Substitutions in a minibinder designed against SepF

The target was the cell division protein SepF from Clostridium botulinum, with the sequence: MSGKILDKMAGLLGLEDDLEEDLEEVEEETVEEEVTPLISSNTKRNNKVVSIHTAVSAKVKIIKPCSYEEAVDICDELKNRKIIIVNTTDLETKIAQRLLDFMGGASYALGGSLEEVEKSVYILAPSTVEVTNELKSQLISSKGIFNWNK

The starting design was a minibinder of 94 residues: NNSINLNSPSGKFMASHSSLLILFNFFVEVAKKEPELAGDINRYFDRHYEKAKKKGFSEKKLVDFMREKAAKLVIKIVRKLPILEITIPKSPPQ

Here is the predicted structure of the unmutated complex.
Amino acid sequence: MSGKILDKMAGLLGLEDDLEEDLEEVEEETVEEEVTPLISSNTKRNNKVVSIHTAVSAKVKIIKPCSYEEAVDICDELKNRKIIIVNTTDLETKIAQRLLDFMGGASYALGGSLEEVEKSVYILAPSTVEVTNELKSQLISSKGIFNWNK
Amino acid sequence: NNSINLNSPSGKFMASHSSLLILFNFFVEVAKKEPELAGDINRYFDRHYEKAKKKGFSEKKLVDFMREKAAKLVIKIVRKLPILEITIPKSPPQ
Repeated sequence: MSGKILDKMAGLLGLEDDLEEDLEEVEEETVEEEVTPLISSNTKRNNKVVSIHTAVSAKVKIIKPCSYEEAVDICDELKNRKIIIVNTTDLETKIAQRLLDFMGGASYALGGSLEEVEKSVYILAPSTVEVTNELKSQLISSKGIFNWNK
Repeated sequence: NNSINLNSPSGKFMASHSSLLILFNFFVEVAKKEPELAGDINRYFDRHYEKAKKKGFSEKKLVDFMREKAAKLVIKIVRKLPILEITIPKSPPQ
């Protein structure tokens, strides 16, 4: 049974390793217990409904920069209120750190955020847009932020 | 296949829970830009969903499990693609 699944999962994404990982540790502690079903939104009074009126979407850009000089373009996307997921794998460690420092400073200045969601993968997010916060939260909560204890 | 299967048990499950919806919409939009990934994405969610159902996960545990698997898949996609731009809606797909 597993062998047939692995053959199919040997596709473009190379997902076979994930399917071999059983879910022996998926417990309640990875959950904050706030699974909220999507309920109608007519209960909000006149409180800043403007930010929700349009049911806006989030623009997300995935980029794997090859040089430090791309930092400006990445931060320009942040100024345009896009979420940027940055894969630093192609950068030497020292260059990647310089890029991260630049993006960190720029995000601070723009009210955004920069967070590592996995090794060499960062999410650079603009200031509070609900979809932006939801994407970041869903990615970060599943990775066990508690790993800061290493 | 060339599109995310919204009518599969896993697809319906992912689209029906607010804590999974944004991640699921991410994959829907990715598959629109990169249709060759849709089959792998569909199989990934189908297999993880079925495995968890067979183990008798409660709905809460199943949501948490699928969220973890979805987040891992986002990372794998990010690592495969050099560049991609998508627009993720807040609403359920279709």

All structures and effects on binding described here were computed, and only experiments could confirm them.

The first variant, S18N in the binder's second helix, left predicted binding essentially unchanged. S18 had formed a hydrogen bond involving the backbone with target Q138, whereas asparagine only brushed target E134 and Q138. That bond therefore seemed to contribute little, and the starting design remained the parent.

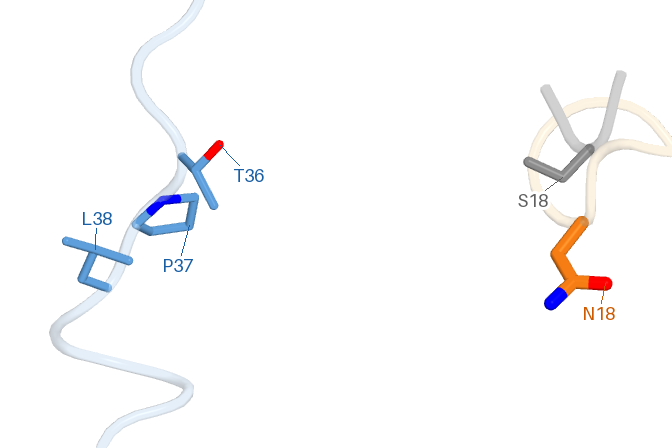
Binder S18N near target T36, P37 and L38, with the old side chain in gray, the new one in orange and target residues in blue. The close-ups each come from a single predicted structure, whose polar contacts are dashed; the description keeps to bonds found in a majority of the models.

A71K, in the fourth helix, strengthened predicted binding. Alanine had rested against target L139, and lysine kept this contact while also reaching target Q138 and S141. Lysine carries a long hydrocarbon stem beneath its charge, which may have covered surface beyond the reach of a methyl group. This variant became the parent.

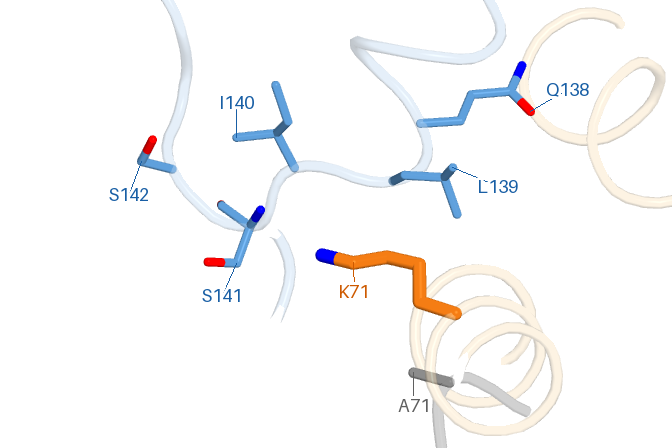
Binder A71K beside the target stretch from Q138 to S142.

The next variant combined K51L in the third helix with K90F in the loop after the binder's strand, and its predicted binding was stronger. Binder position 51 exchanged a salt bridge with target D22 for nonpolar contacts with target L23 and V26. Position 90 gave up salt bridges with target E130 and E134 but still touched V131, and the phenylalanine lay along target A55 to A58, with a backbone hydrogen bond to V56. Burying nonpolar surface plausibly outweighed the lost charge pairs, although this variant could not apportion the gain. Both substitutions were carried forward.

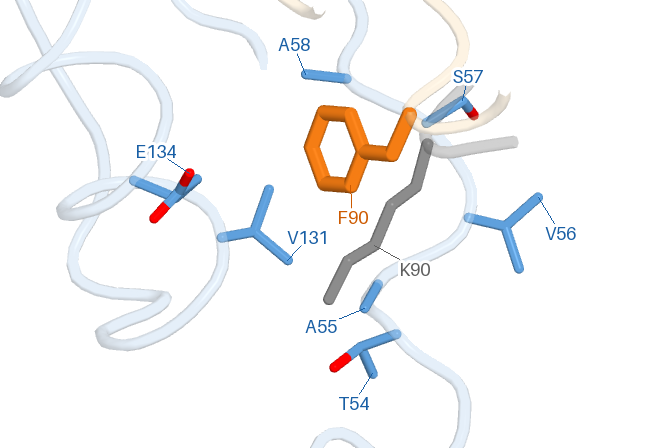
Binder K90F with target T54 to A58, V131 and E134.

Predicted binding strengthened again with I88V, in the binder's strand. Both residues made a backbone hydrogen bond with target A58 and leaned against target V60, so the local contacts did not explain the gain. The pose shifted, however, bringing binder F26, K61 and K71 against target F146, E27 and W148, respectively, while hydrogen bonds to target Q138 were lost. Valine, smaller but equally suited to a strand, may have allowed this settling. It was retained in the new parent.

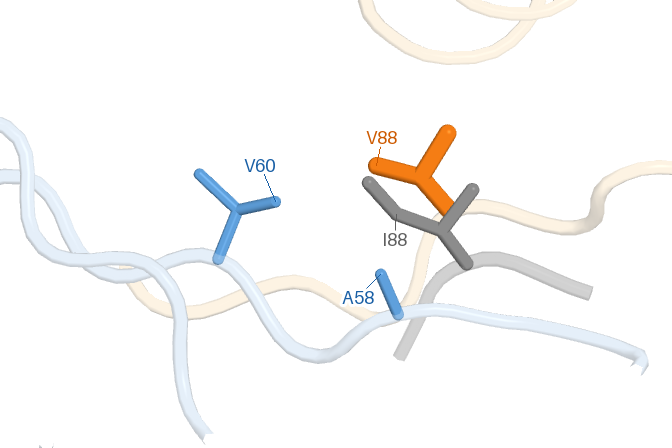
Binder I88V next to target A58 and V60.

At the neighbouring strand position, P89Y made no appreciable difference to predicted binding. Proline had only grazed target V56 and S57, and tyrosine made fuller contact with S57. The larger ring apparently offered no net advantage, and the parent was kept.

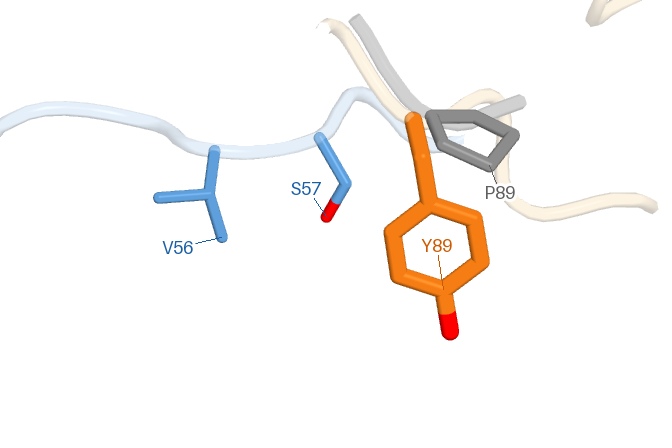
Binder P89Y alongside target V56 and S57.

D40E, in the third helix, was predicted to bind about as well as the parent. Aspartate had touched target L13 and hydrogen-bonded to its backbone. The longer glutamate extended both interactions to target L12 and also met G11, but some contacts elsewhere were lost. Either acid seemed adequate for this target loop, and D40 stayed.

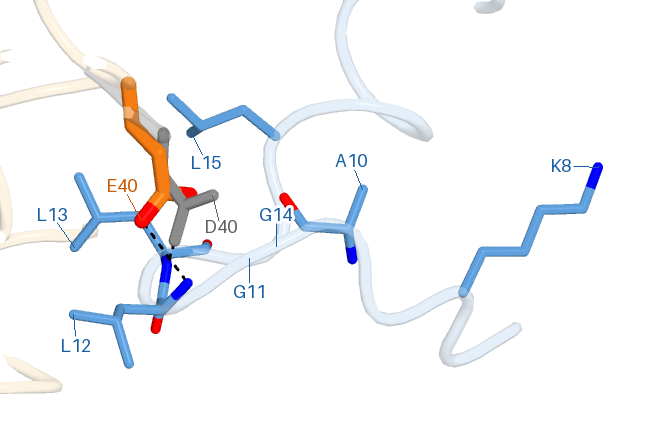
Binder D40E with target K8 and A10 to L15.

With G11A, in the first helix, predicted binding again stayed level. Neither residue had any persistent contact with the target. Alanine generally favors a helix more than glycine does, but no benefit was evident at this position, and the substitution was not kept.

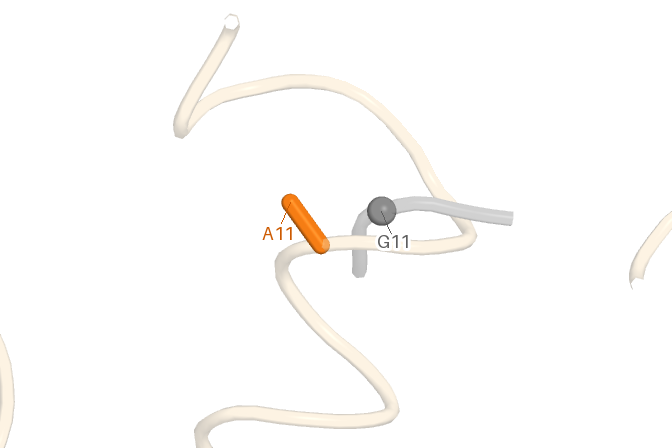
Binder G11A, with no target residue near enough to be drawn.

V88P made predicted binding far weaker. Valine had paired its backbone with target A58 and set its side chain against target V60. Proline touched target S57 and A58 but lost both earlier interactions, and the binder adopted a different pose. Proline has no amide hydrogen to donate and its ring constrains the backbone, so it probably disrupted the pairing between the binder and target strands. The parent kept V88.

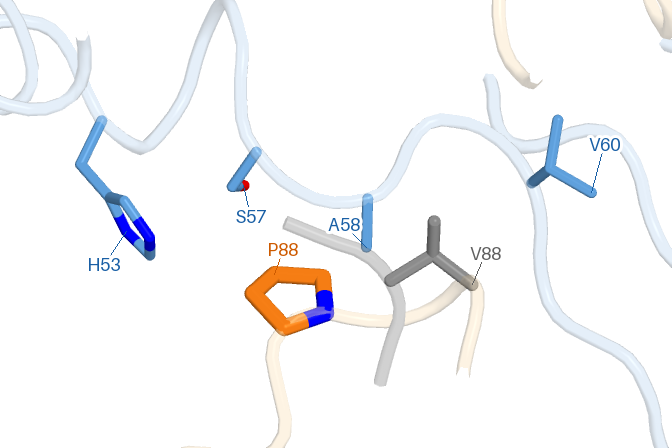
Binder V88P among target H53, S57, A58 and V60.

The third-helix substitution R47I had little effect on predicted binding. Arginine had lain against target L19, and isoleucine preserved this contact while adding target K8 and M9 in a shifted pose. Losses elsewhere, including the salt bridge from binder K72 to target D22, may have offset these additions. The parent was unchanged.

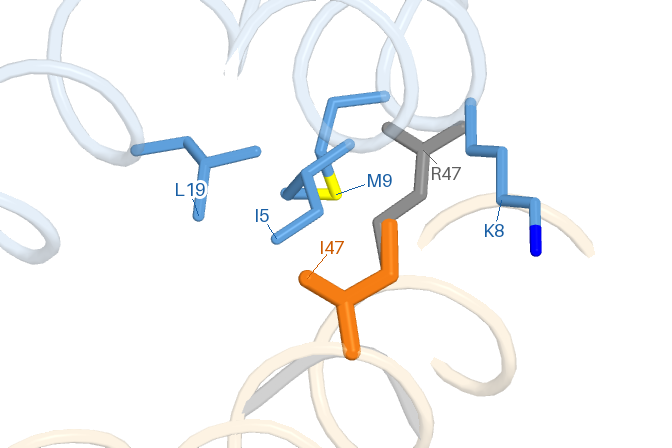
Binder R47I with target I5, K8, M9 and L19, the old binder being superimposed on the new pose.

One helical turn away, R43H weakened predicted binding. Arginine had made no lasting contact with the target, whereas histidine touched target K8 and hydrogen-bonded to its backbone. The pose also shifted, and the binder lost its F26, K61 and K71 contacts with target F146, E27 and W148. The new local bond may thus have come at the expense of a better overall arrangement, and R43 was retained.

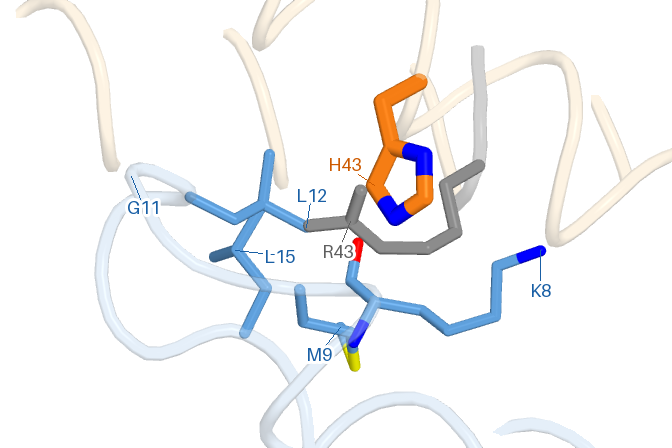
Binder R43H near target K8, M9, G11, L12 and L15.

Reversing a charge in the fourth helix with E68K left predicted binding much as it was. Glutamate had no consistent target partner in the parent, while lysine formed a hydrogen bond with the backbone of target E25. Such a bond from a flexible side chain may gain little over bonding to water, and the substitution was set aside.

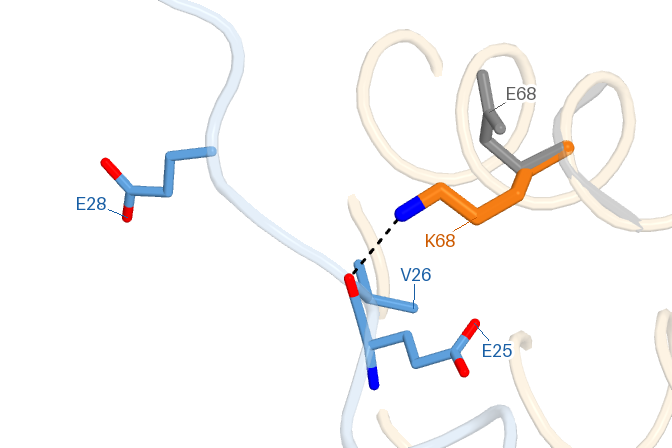
Binder E68K beside target E25, V26 and E28.

The reversion K71A gave weaker predicted binding than the parent. Lysine had lain against target W148, whereas alanine made only glancing contact with target L139, S142 and I145 in a shifted pose. This agreed with the earlier gain from A71K and suggested that alanine was too short to serve as well here.

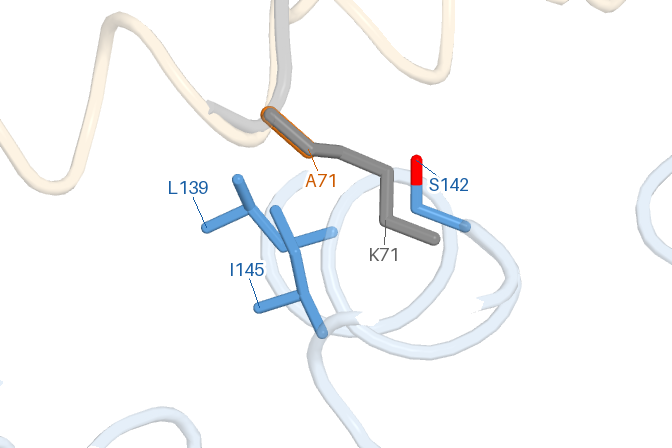
Binder K71A with target L139, S142 and I145, the old binder being overlaid on the new pose.

Predicted binding was also weaker with K71L. Leucine maintained the contact with target W148 and added I145 and F146, so local packing did not account for the decline. Elsewhere, binder F26 lost target F146, and binder K61 and F65 lost their packing against target E27 and L23. Since lysine outperformed both alanine and leucine, its reach, flexibility or charge probably mattered more than nonpolar bulk. K71 remained in the parent.

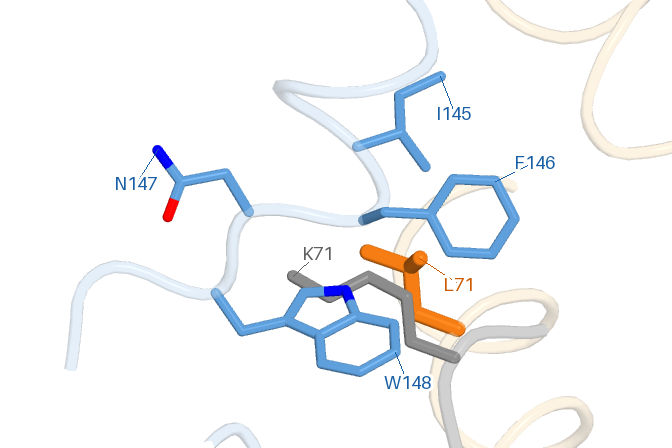
Binder K71L against target I145, F146, N147 and W148.

The reversion F90K weakened predicted binding. Lysine kept the backbone hydrogen bond with target V56, regained salt bridges with target E130 and E134, and touched V131, but the packing along target A55 to A58 disappeared and the pose shifted. Because binder L51 was still present, this variant isolated a contribution from F90, most likely through its ring covering the target strand. The parent was again retained.

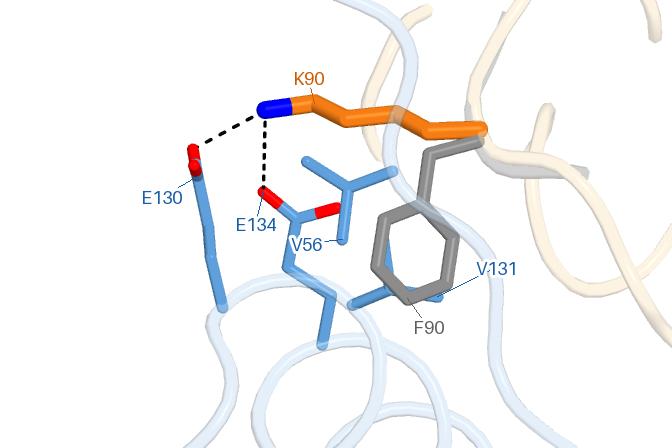
Binder F90K with target V56, E130, V131 and E134, the old binder being placed onto the new pose.

The best design overall carried K51L, A71K, I88V and K90F. Its predicted binding was far stronger than that of the starting design, and its interface was modelled with confidence. Its sequence was: NNSINLNSPSGKFMASHSSLLILFNFFVEVAKKEPELAGDINRYFDRHYELAKKKGFSEKKLVDFMREKAKKLVIKIVRKLPILEITVPFSPPQ

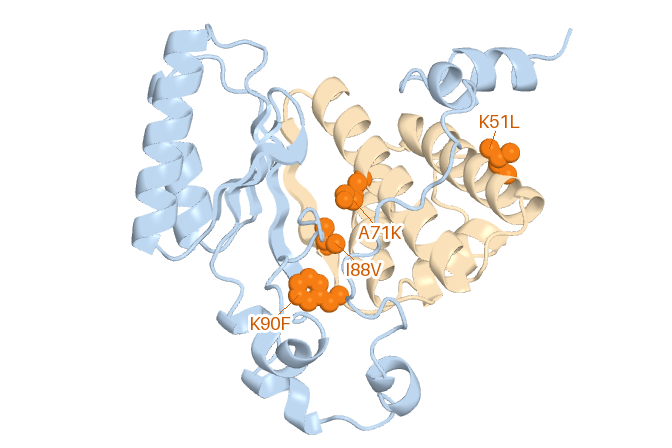
The final complex, with the target in pale blue, the binder in pale orange and side chains that differ from the start as orange spheres.

Taken together, the predictions favored a binder that paired a strand with SepF, with backbone hydrogen bonds from binder P82, L84, I86, V88 and F90 to target K64, I62, V60, A58 and V56, respectively. Beside this strand, binder I75 and V78 covered a largely nonpolar patch around target V121. The helices also engaged target L13, L15, L19 and L23, while binder lysines paired with target D18, D22 and E27, although most of these helical contacts were not tested individually.

The preferred side chains were valine at binder position 88, phenylalanine rather than lysine at 90, and lysine at 71 against target W148. Leucine at 51 was compatible with target L23, but its own contribution was never isolated. The predictions argued most strongly against proline at 88, and also against alanine or leucine at 71 and histidine at 43. Added local contacts at binder positions 40, 47, 68 and 89 left predicted binding unchanged, so a new contact was best judged together with its effect on the rest of the interface.